Edits to an antibody Fv against plastocyanin

The target was chloroplastic plastocyanin from Tetradesmus obliquus: ANVKLGADSGALVFEPATVTIKAGDSVTWTNNAGFPHNIVFDEDAVPAGVNADALSHDDYLNAPGESYTAKFDTAGEYGYFCEPHQGAGMVGKVIVQ

The starting Fv, with its heavy chain (HC) and light chain (LC) each numbered sequentially, was: VH: EVQLVQSGAEVKKPGASVKVSCKASGYTSKTSAMHWVRQAPGQGLEWIGYIIPRSGYTTYRRKFQGRVTMTADTSTSTVYMELSSLRSEDTAVYYCARHSAVSPEIDYWGQGTLVTVSS VL: DVQVTQSPSSLSASVGDRVTITCRSSQSFSDFYGARLFSWYLHKPGKAPQLLIYEVSNRASGVPDRFSGSGSGTDFTLTISSLQPEDFATYYCQQSSGLDFTFGQGTKVEIK

Predicted starting complex, target first:
């Protein structure tokens, strides 16, 4: 699955905000607009036993086309956000079935 | 249950600094932003800024830039707001308030801390 | 620098009245994401503020059906369909605009 960091309009969002994948699949986030961005998972919004910090990409993506890929093995819902844009509502969810 | 418990009331002279604490319980997330909002007597709510405890990321409203510093101690689940160069117009009740990391609303508020600035 | 202006600043009403409070933003957020940027809070003296409505129209947990929110673009409305004794309070709208949060100046709802 693929997620844009920032919409083509420049809006500070993950696009799409919610993705659904199967266990074992990956999600790739690609820097598009309104950077810098990062991807941080909330430890209270991931399945039990999942290490949110290990899934997170703390380092900023600063250039167009930079990307981060993460694999999801555990079924459940994963909530994440962009730190510099949390206040703007830049939040997302991965649903793993 | 989520609770935010703030430090007690303060009386300060103009030019001093104040540091208000906000201790969180009932959740473990360090990624939820902690906002600070104040209300001066007879006035509405005024947003000051927020901190994300995990990273120390902060953003402040422009009028407070240079006078406010927010810090976090994740080992004690406590966030601090320090306001320097106090003036009489800084007299207000100061609230900490949690913003969920994964939704767009402020959902829990502390009880408030009265800061009085007088000579 | 987004500014949010509430109207009216205060009103007097009786139990059972329908009450409408409006907020106007200085900038339009009617694009795809604008709805995520508006919330309404209730504030009583001596108490912490309480979230009522988020994302323009979603009631927070435990908020009665008499509270509803609506709006788009620059104009947003909170409606209380039948005012109850516990509803006498000051109401604030709040908008997020990127890295900044802005509250309206408040609307005090008083008993007539």
């Amino acid at each position: 699955a693929n997620v844009k960091l920032g919409a083509d309009s420049g809006a500070l969002v993950f696009e799409p905000a919610t993705v659904t994948i199967k266990a074992g699949d990956s999600v790739t986030w690609t820097n598009n607009a309104g950077f810098p961005h990062n991807i941080v998972f909330d430890e209270d919004a991931v399945p039990a036993g999942v290490n949110a910090d290990a899934l997170s990409h703390d380092d900023y993506l600063n250039a167009p086309g930079e990307s981060y890929t993460a694999k999801f093995d555990t079924a459940g819902e994963y909530g994440y956000f962009c730190e510099p844009h949390q206040g703007a509502g830049m939040v997302g969810k991965v649903i793993v079935q | 249950e989520v609770q935010l418990v703030q430090s007690g009331a303060e009386v300060k002279k103009p030019g001093a600094s104040v540091k208000v604490s906000c201790k969180a319980s009932g959740y473990t997330s360090k990624t939820s932003a902690m906002h600070w909002v104040r209300q001066a007597p007879g006035q509405g709510l005024e947003w000051i800024g927020y901190i994300i405890p995990r990273s120390g990321y902060t953003t402040y409203r422009r009028k407070f830039q240079g006078r406010v510093t927010m810090t976090a101690d994740t080992s004690t689940s406590t966030v601090y707001m320090e306001l320097s160069s106090l003036r009489s117009e800084d007299t207000a009740v100061y609230y900490c308030a949690r913003h969920s990391a994964v939704s767009p609303e402020i959902d829990y508020w502390g009880q408030g801390t009265l800061v009085t600035v007088s000579s | 620098d987004v500014q949010v202006t509430q109207s009216p600043s205060s009103l007097s009403a009786s139990v059972g009245d329908r009450v409408t409070i409006t907020c106007r933003s200085s900038q339009s957020f009617s694009d795809f994401y604008g709805a995520r940027l508006f919330s309404w809070y209730l504030h009583k003296p001596g108490k912490a503020p309480q979230l009522l409505i988020y994302e323009v129209s979603n009631r927070a947990s435990g908020v009665p059906d008499r509270f509803s929110g609506s709006g788009s673009g620059t104009d947003f409305t909170l409606t209380i369909s039948s005012l109850q004794p516990e509803d006498f309070a000051t109401y604030y709208c709040q908008q997020s605009s990127g890295l900044d949060f802005t509250f309206g100046q408040g609307t005090k709802v008083e008993i007539k």

Nothing was measured in a laboratory, and every structure and outcome here is a computed prediction.

1. LC Tyr33Asn + LC Phe101Tyr replaced a tyrosine lying against target Ala11 and Val13 and a phenylalanine resting on target Gly87. The variant was predicted to bind about as well as the starting design, which remained the current lead. LC Asn33 only grazed target Val13. LC Tyr101 added a hydrogen bond to the target Gly87 backbone, but HC Tyr50 lost its own, suggesting an exchange with no net gain.

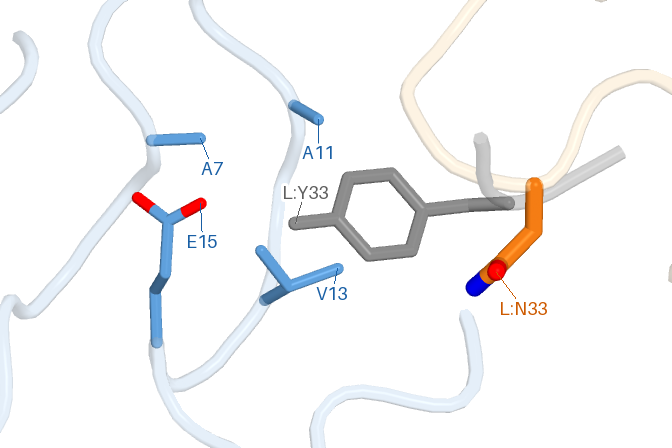
LC Tyr33Asn near target Ala11, Val13 and Glu15, with the old side chain gray, the new one orange and target residues blue. Here and below, any dashes link polar atoms that lie close in one sampled model; the text counts only contacts that most of the models share.

2. LC Leu99Asn changed a residue in marginal contact with target Pro84. Compared with the current lead, it was predicted to preserve affinity, and it was not kept. The asparagine merely brushed target Pro84, His85 and Ala88, so this position probably contributed little with either side chain.

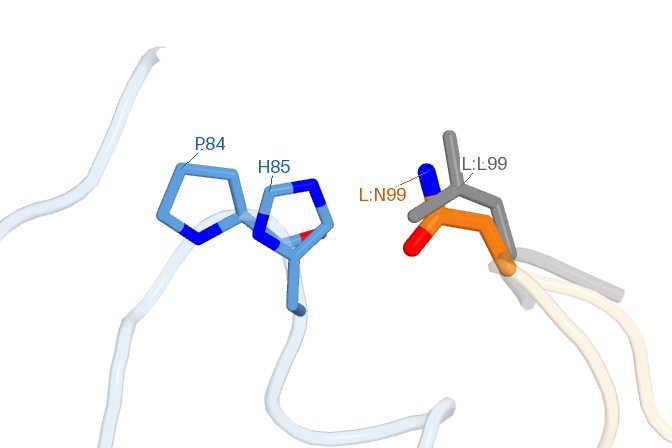
LC Leu99Asn beside target Pro84 and His85.

3. HC Ser29Tyr replaced a CDR-H1 serine that hydrogen-bonded to target Asp42 and, through its backbone, to target Asp44. Predicted binding got slightly better, and the variant became the current lead. The tyrosine made no lasting target contact, but HC Thr28 now packed against target Glu43 and Asp44, and HC Pro104 against target Gly89. Any benefit was therefore probably indirect.

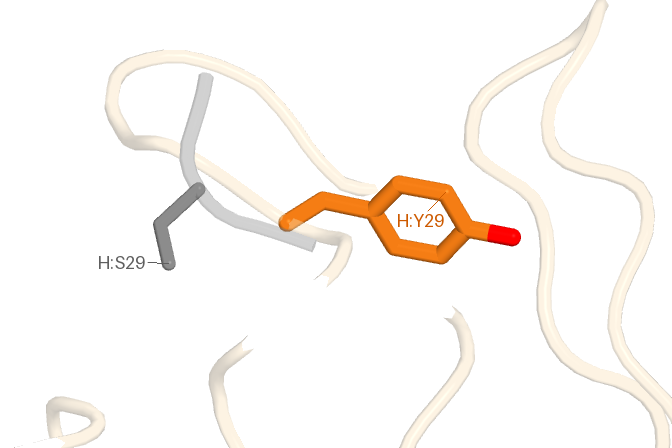
HC Ser29Tyr, with the old binder laid onto the new pose and no target residue near enough to draw.

4. HC His99Thr + HC Ser103Lys altered CDR-H3, where the histidine leaned on target Gln86 and the serine just reached target Val91. The variant was a weaker binder in the prediction and was dropped. HC Thr99 scarcely met target Gln86, and HC Lys103 gained no firmer contact. The shorter threonine may have left a gap, although neither edit was tested alone.

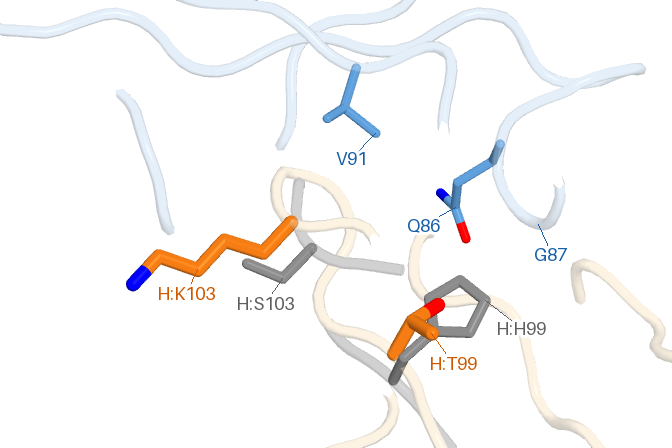
HC His99Thr + HC Ser103Lys with target Gln86, Gly87 and Val91.

5. HC Tyr50Gln + LC Leu37Asn removed a tyrosine that covered target Gly87 and hydrogen-bonded to its backbone, and a leucine packed against target Ala88. The pair was predicted to reduce affinity greatly and was discarded. HC Gln50 hardly reached target Gly87, while LC Asn37 hydrogen-bonded to the target Ala88 backbone. That bond apparently could not replace close packing over these small loop residues.

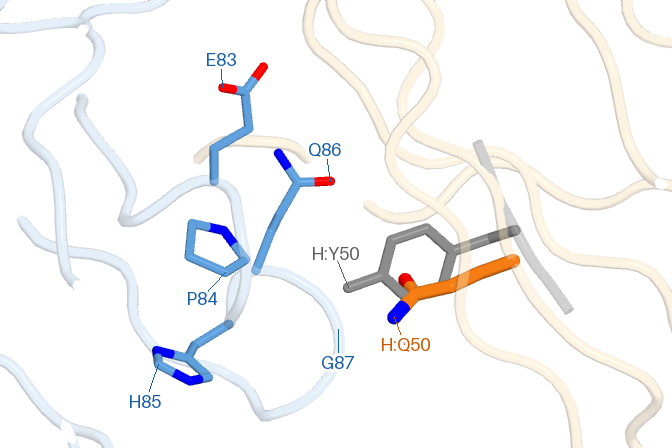
HC Tyr50Gln facing the target stretch from Glu83 to Gly87.

6. HC Ala101Ile + LC Phe101Asn changed an alanine set against target Asp42 and Phe81 and the ring resting on target Gly87. Modelled binding got far worse, and the current lead stood. The Fv could not be placed reliably, so the new contacts were unknown. Crowding by the branched isoleucine, loss of the aromatic ring, or both could have been responsible.

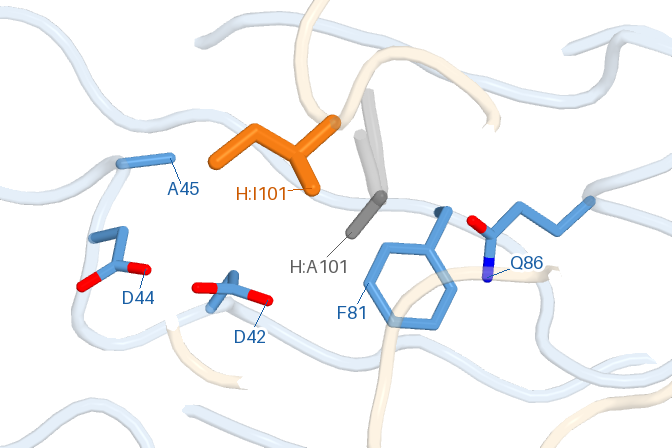
HC Ala101Ile among target Asp42, Asp44, Phe81 and Gln86.

7. HC Arg54Ser + LC Tyr33Arg replaced an arginine that touched target Val40 and formed salt bridges with target Asp53, Asp58 and Glu83, along with the tyrosine on target Val13. The variant was computed to be a far weaker binder and was rejected. No dependable pose emerged. Removing a positive charge from this acidic patch was a plausible cause, though the LC edit may have contributed.

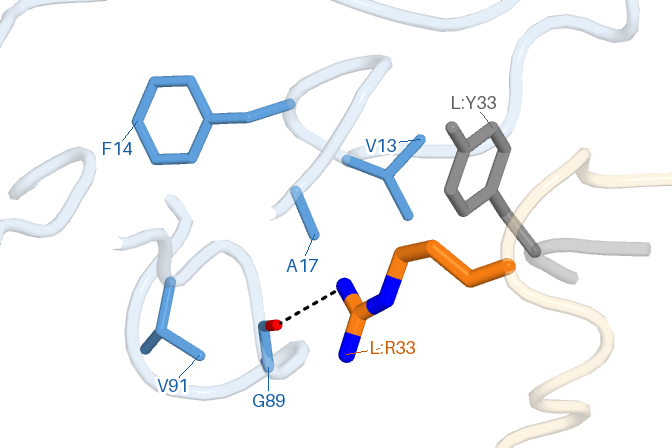
LC Tyr33Arg near target Val13, Phe14, Gly89 and Val91, with the old binder laid onto the new pose.

8. HC Thr28Ile + LC Tyr33Asn changed a threonine that lay against target Glu43 and hydrogen-bonded to target Asp44, and again the tyrosine on target Val13. Affinity was predicted to be roughly preserved, and neither edit was kept. HC Ile28 retained the packing without the hydrogen bonds. LC Asn33 settled among target Leu12, Val13 and Ala88, hydrogen-bonding to the target backbone, which may have offset the losses in the HC.

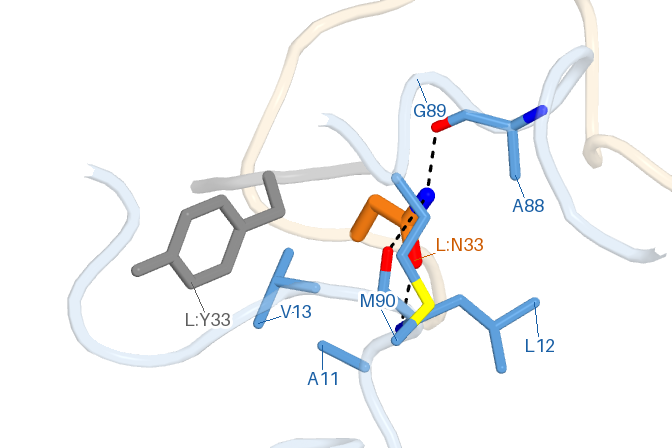
LC Tyr33Asn near target Leu12, Val13 and Ala88, with the old binder superimposed on the new pose.

9. HC Ala33Tyr enlarged a CDR-H1 residue whose backbone hydrogen-bonded to target Gln86. Predicted binding got much worse, and the edit was dropped. The complex had no trustworthy arrangement from which to read contacts. Because the HC backbone approached the target so closely here, there was probably no room for an aromatic ring.

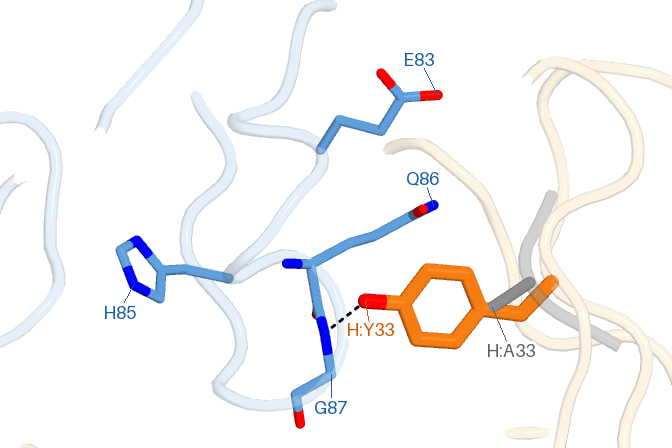
HC Ala33Tyr with target Glu83, His85, Gln86 and Gly87.

10. HC Thr31Ser + HC Val102Leu changed a threonine that touched target Phe81 and hydrogen-bonded to target Asp42 and Gln86, and a valine resting on target Gly79 and Tyr80. The variant was predicted to be a stronger binder and became the current lead. HC Ser31 gave up only the bond to target Asp42, while HC Leu102 extended its packing to target Asp42, Phe81 and Val91. HC Lys30 also gained a salt bridge with target Asp53. The longer leucine probably covered the target's strands more fully, but the credit could not be divided between the edits.

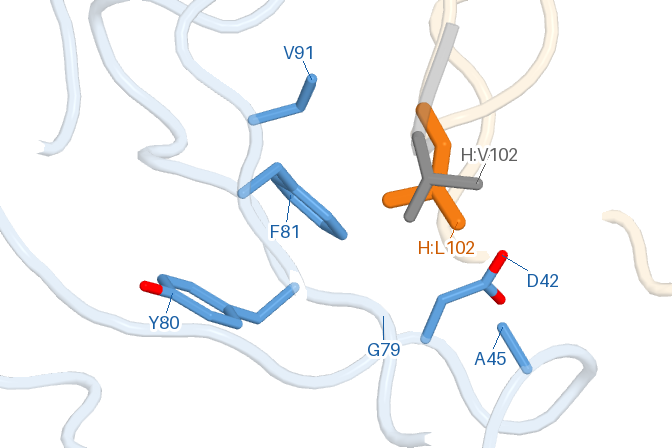
HC Val102Leu against target Asp42, Gly79, Tyr80, Phe81 and Val91.

11. HC Lys30Thr + LC Tyr33Asn removed a lysine salt-bridged to target Glu43 and Asp53, and a tyrosine that now lay on target Leu12 and Val13 and bonded to the target Ala88 backbone. The pair was predicted to reduce affinity and was not kept. HC Thr30 held no stable contact, LC Asn33 touched only target Val13, and HC Thr28 loosened its hold. Since LC Tyr33Asn had been tolerated in earlier pairs, the lost positive charge was the likelier cause.

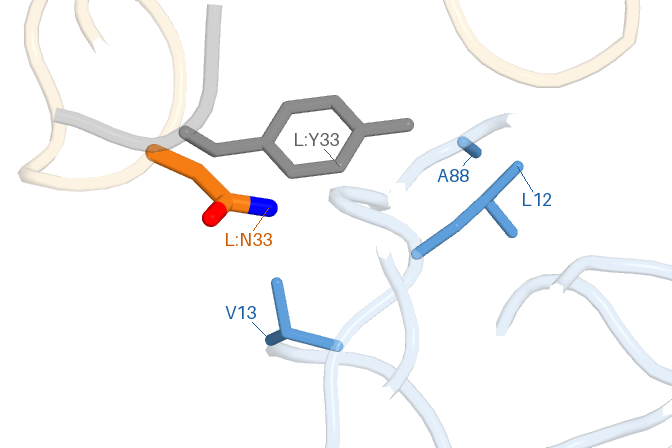
LC Tyr33Asn beside target Leu12, Val13 and Ala88.

12. HC Tyr29Ser + HC Ser100His reverted a tyrosine with no lasting target contact and replaced a serine that grazed target Gln86. Computed binding got slightly better, making this the current lead. HC Ser29 recovered its hydrogen bonds to target Asp42 and Asp44, and HC Lys30 and HC Ser31 formed others with target Glu43. HC His100 only skimmed target Asp42 and Gln86. The polar network may have helped, but removing the same serine had also helped slightly in variant 3, so the reversion alone could not be credited.

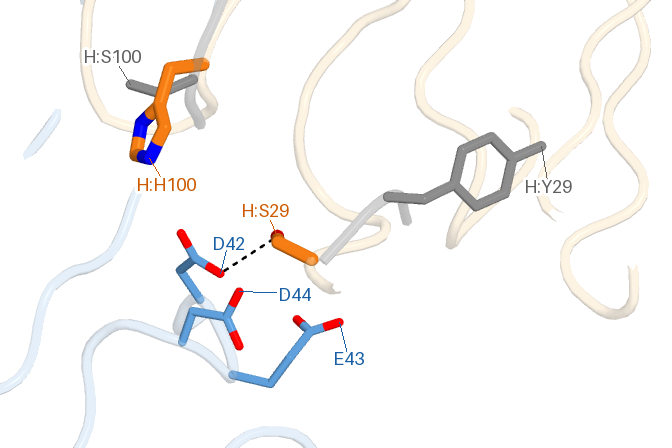
HC Tyr29Ser + HC Ser100His with target Asp42, Glu43 and Asp44.

13. LC Gly98Asp changed a CDR-L3 glycine that shared a backbone-to-backbone hydrogen bond with target Ala88. The variant was modelled as an about equally effective binder and was not adopted. The aspartate made no persistent contact, and the HC Tyr50 and LC Ser96 bonds to target Gly87 disappeared. New contacts between LC Tyr33 and target Glu15 may have compensated.

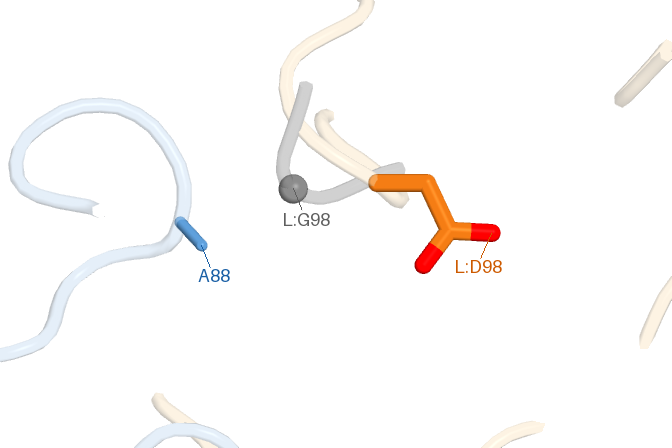
LC Gly98Asp next to target Ala88.

14. HC Leu102Arg + LC Tyr33Leu replaced the leucine spanning target Asp42, Gly79, Tyr80, Phe81 and Val91, and a tyrosine by then only brushing target Leu12, Val13 and Ala88. The pair was predicted to lower affinity and was rejected. HC Arg102 formed a salt bridge with target Asp42 and LC Leu33 met target Ala11, but the pose shifted and CDR-H1 lost hydrogen bonds to target Asp42 and Asp44. The charge pair seemed a poor substitute for broad nonpolar packing.

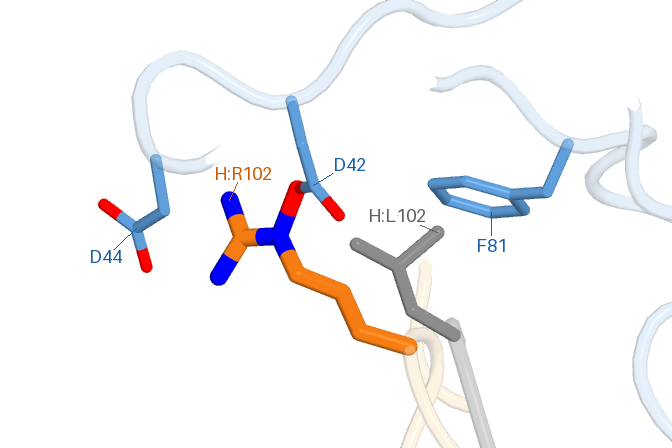
HC Leu102Arg near target Asp42, Asp44 and Phe81, with the old binder laid onto the new pose.

15. HC Pro104Val changed a CDR-H3 proline that had no consistent target contact in the current lead. Predicted binding improved slightly, and the edit was carried forward. The valine just reached target Gly89, and LC Ser96 lost its hydrogen bond to the target Gly87 backbone. These contacts did not explain the gain, although removing proline's backbone constraint may have let the loop settle.

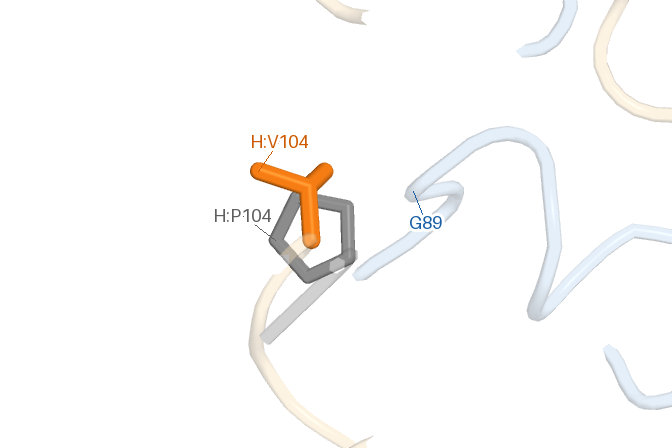
HC Pro104Val beside target Gly89.

16. HC Tyr57Leu + LC Tyr33Asn replaced tyrosines that rested on target Pro84 and Leu12, respectively. The variant was a stronger predicted binder and became the current lead. HC Leu57 packed against target Glu83 instead, and LC Asn33 stayed on target Leu12. HC Thr28 regained a backbone hydrogen bond to target Asp44, while HC Arg54 lost its salt bridge with target Asp53. Smaller side chains may have eased the fit, but neither edit was isolated.

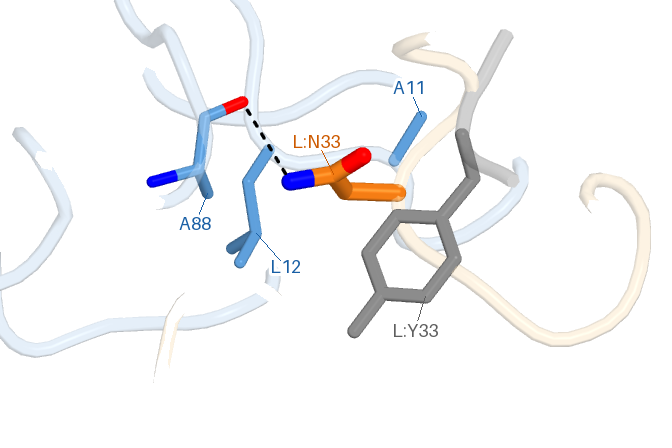
LC Tyr33Asn with target Ala11, Leu12 and Ala88.

17. LC Gly98Asp was tried again, with the glycine now only lightly touching target Gly87 and Ala88. Compared with the current lead, it was predicted to preserve affinity and was left out. The aspartate lay against target Leu12, and LC Phe32 reached target Val13. A carboxylate beside a nonpolar side chain presumably had little to offer.

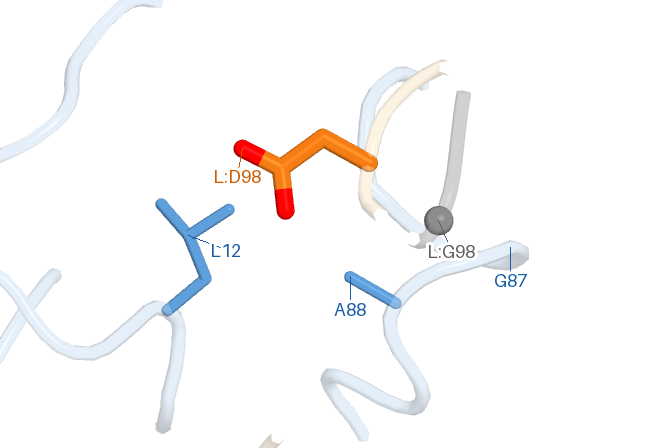
LC Gly98Asp near target Leu12, Gly87 and Ala88.

18. HC His99Ser shortened a residue then packed against target Gly87. Modelled binding stayed about where it was, and the histidine was retained. The serine only grazed target Gln86, but HC Val104 moved onto target Gly87 and LC Asn33 bonded to the target Gly89 backbone. These contacts may have covered the loss, and the result cautioned against blaming variant 4 on removal of the histidine alone.

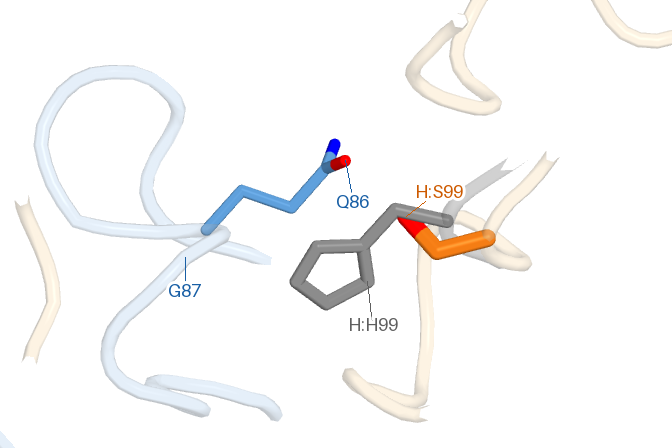
HC His99Ser beside target Gln86 and Gly87.

19. HC Ala33Val + LC Gly98Asp changed the alanine whose backbone bonded to target Gln86 and the glycine that skimmed target Gly87 and Ala88. The variant was predicted to be a far weaker binder and was discarded. HC Val33 pressed on target Gln86 without the hydrogen bond, LC Asp98 touched target Leu12 and Ala88, and CDR-H1 lost bonds to target Asp42 and Asp44. Because LC Gly98Asp alone had been neutral on the same lead, the valine was the likely cause, its extra bulk perhaps displacing the loop.

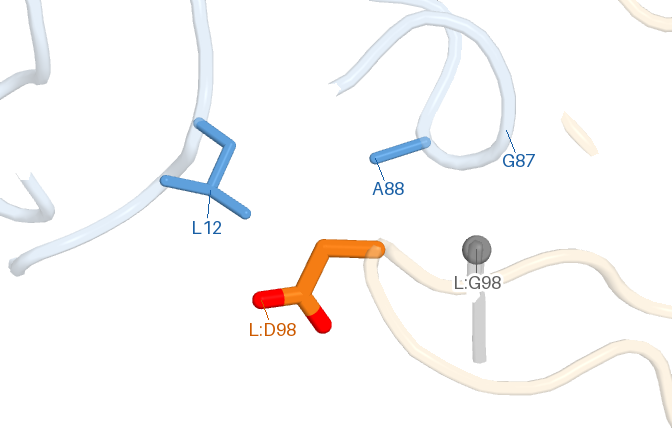
LC Gly98Asp with target Leu12, Gly87 and Ala88.

The best design was variant 16, which differed from the start by HC Thr31Ser + HC Tyr57Leu + HC Ser100His + HC Val102Leu + HC Pro104Val + LC Tyr33Asn. It was predicted to bind far better than the starting design, with a confidently modelled interface. Its sequence was: VH: EVQLVQSGAEVKKPGASVKVSCKASGYTSKSSAMHWVRQAPGQGLEWIGYIIPRSGLTTYRRKFQGRVTMTADTSTSTVYMELSSLRSEDTAVYYCARHHALSVEIDYWGQGTLVTVSS VL: DVQVTQSPSSLSASVGDRVTITCRSSQSFSDFNGARLFSWYLHKPGKAPQLLIYEVSNRASGVPDRFSGSGSGTDFTLTISSLQPEDFATYYCQQSSGLDFTFGQGTKVEIK

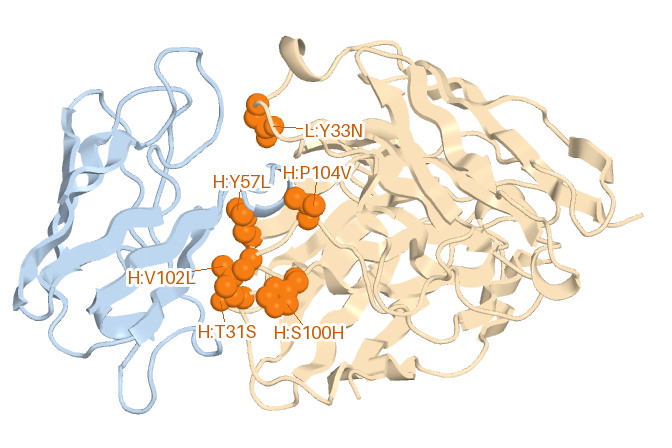
The final complex, with the target pale blue, the binder pale orange and side chains that differ from the start as orange spheres.

Overall, the predictions favored an interface carried mainly by the HC. At the target's acidic surface they favored positive charges and hydrogen-bond donors: HC Arg54 and HC Ser55 by target Glu83, with the arginine also reaching target Asp58, and HC Thr28, HC Ser29 and HC Lys30 along target Asp42 to Asp44. Paired edits that removed either positive charge weakened predicted binding, whereas HC positions 28 and 29 accepted other side chains.

Over target Gly79 to Phe81, the predictions favored nonpolar packing, with leucine at HC 102 beside a small alanine at HC 101. At the target loop from Gln86 to Ala88, they favored alanine at HC 33, where a backbone hydrogen bond formed, together with the rings of HC Tyr50 and LC Phe101 on target Gly87 and LC Leu37 on target Ala88. Valine was slightly preferred to proline at HC 104, while single edits at HC 99, LC 98 and LC 99 made little difference.

The clearest change to avoid was added bulk at HC 33. On the less certain evidence of paired edits, the predictions also disfavored enlarging HC 101 and trading the packing at HC 50, HC 102, LC 37 or LC 101 for amide or charged side chains, even where a new hydrogen bond or salt bridge formed.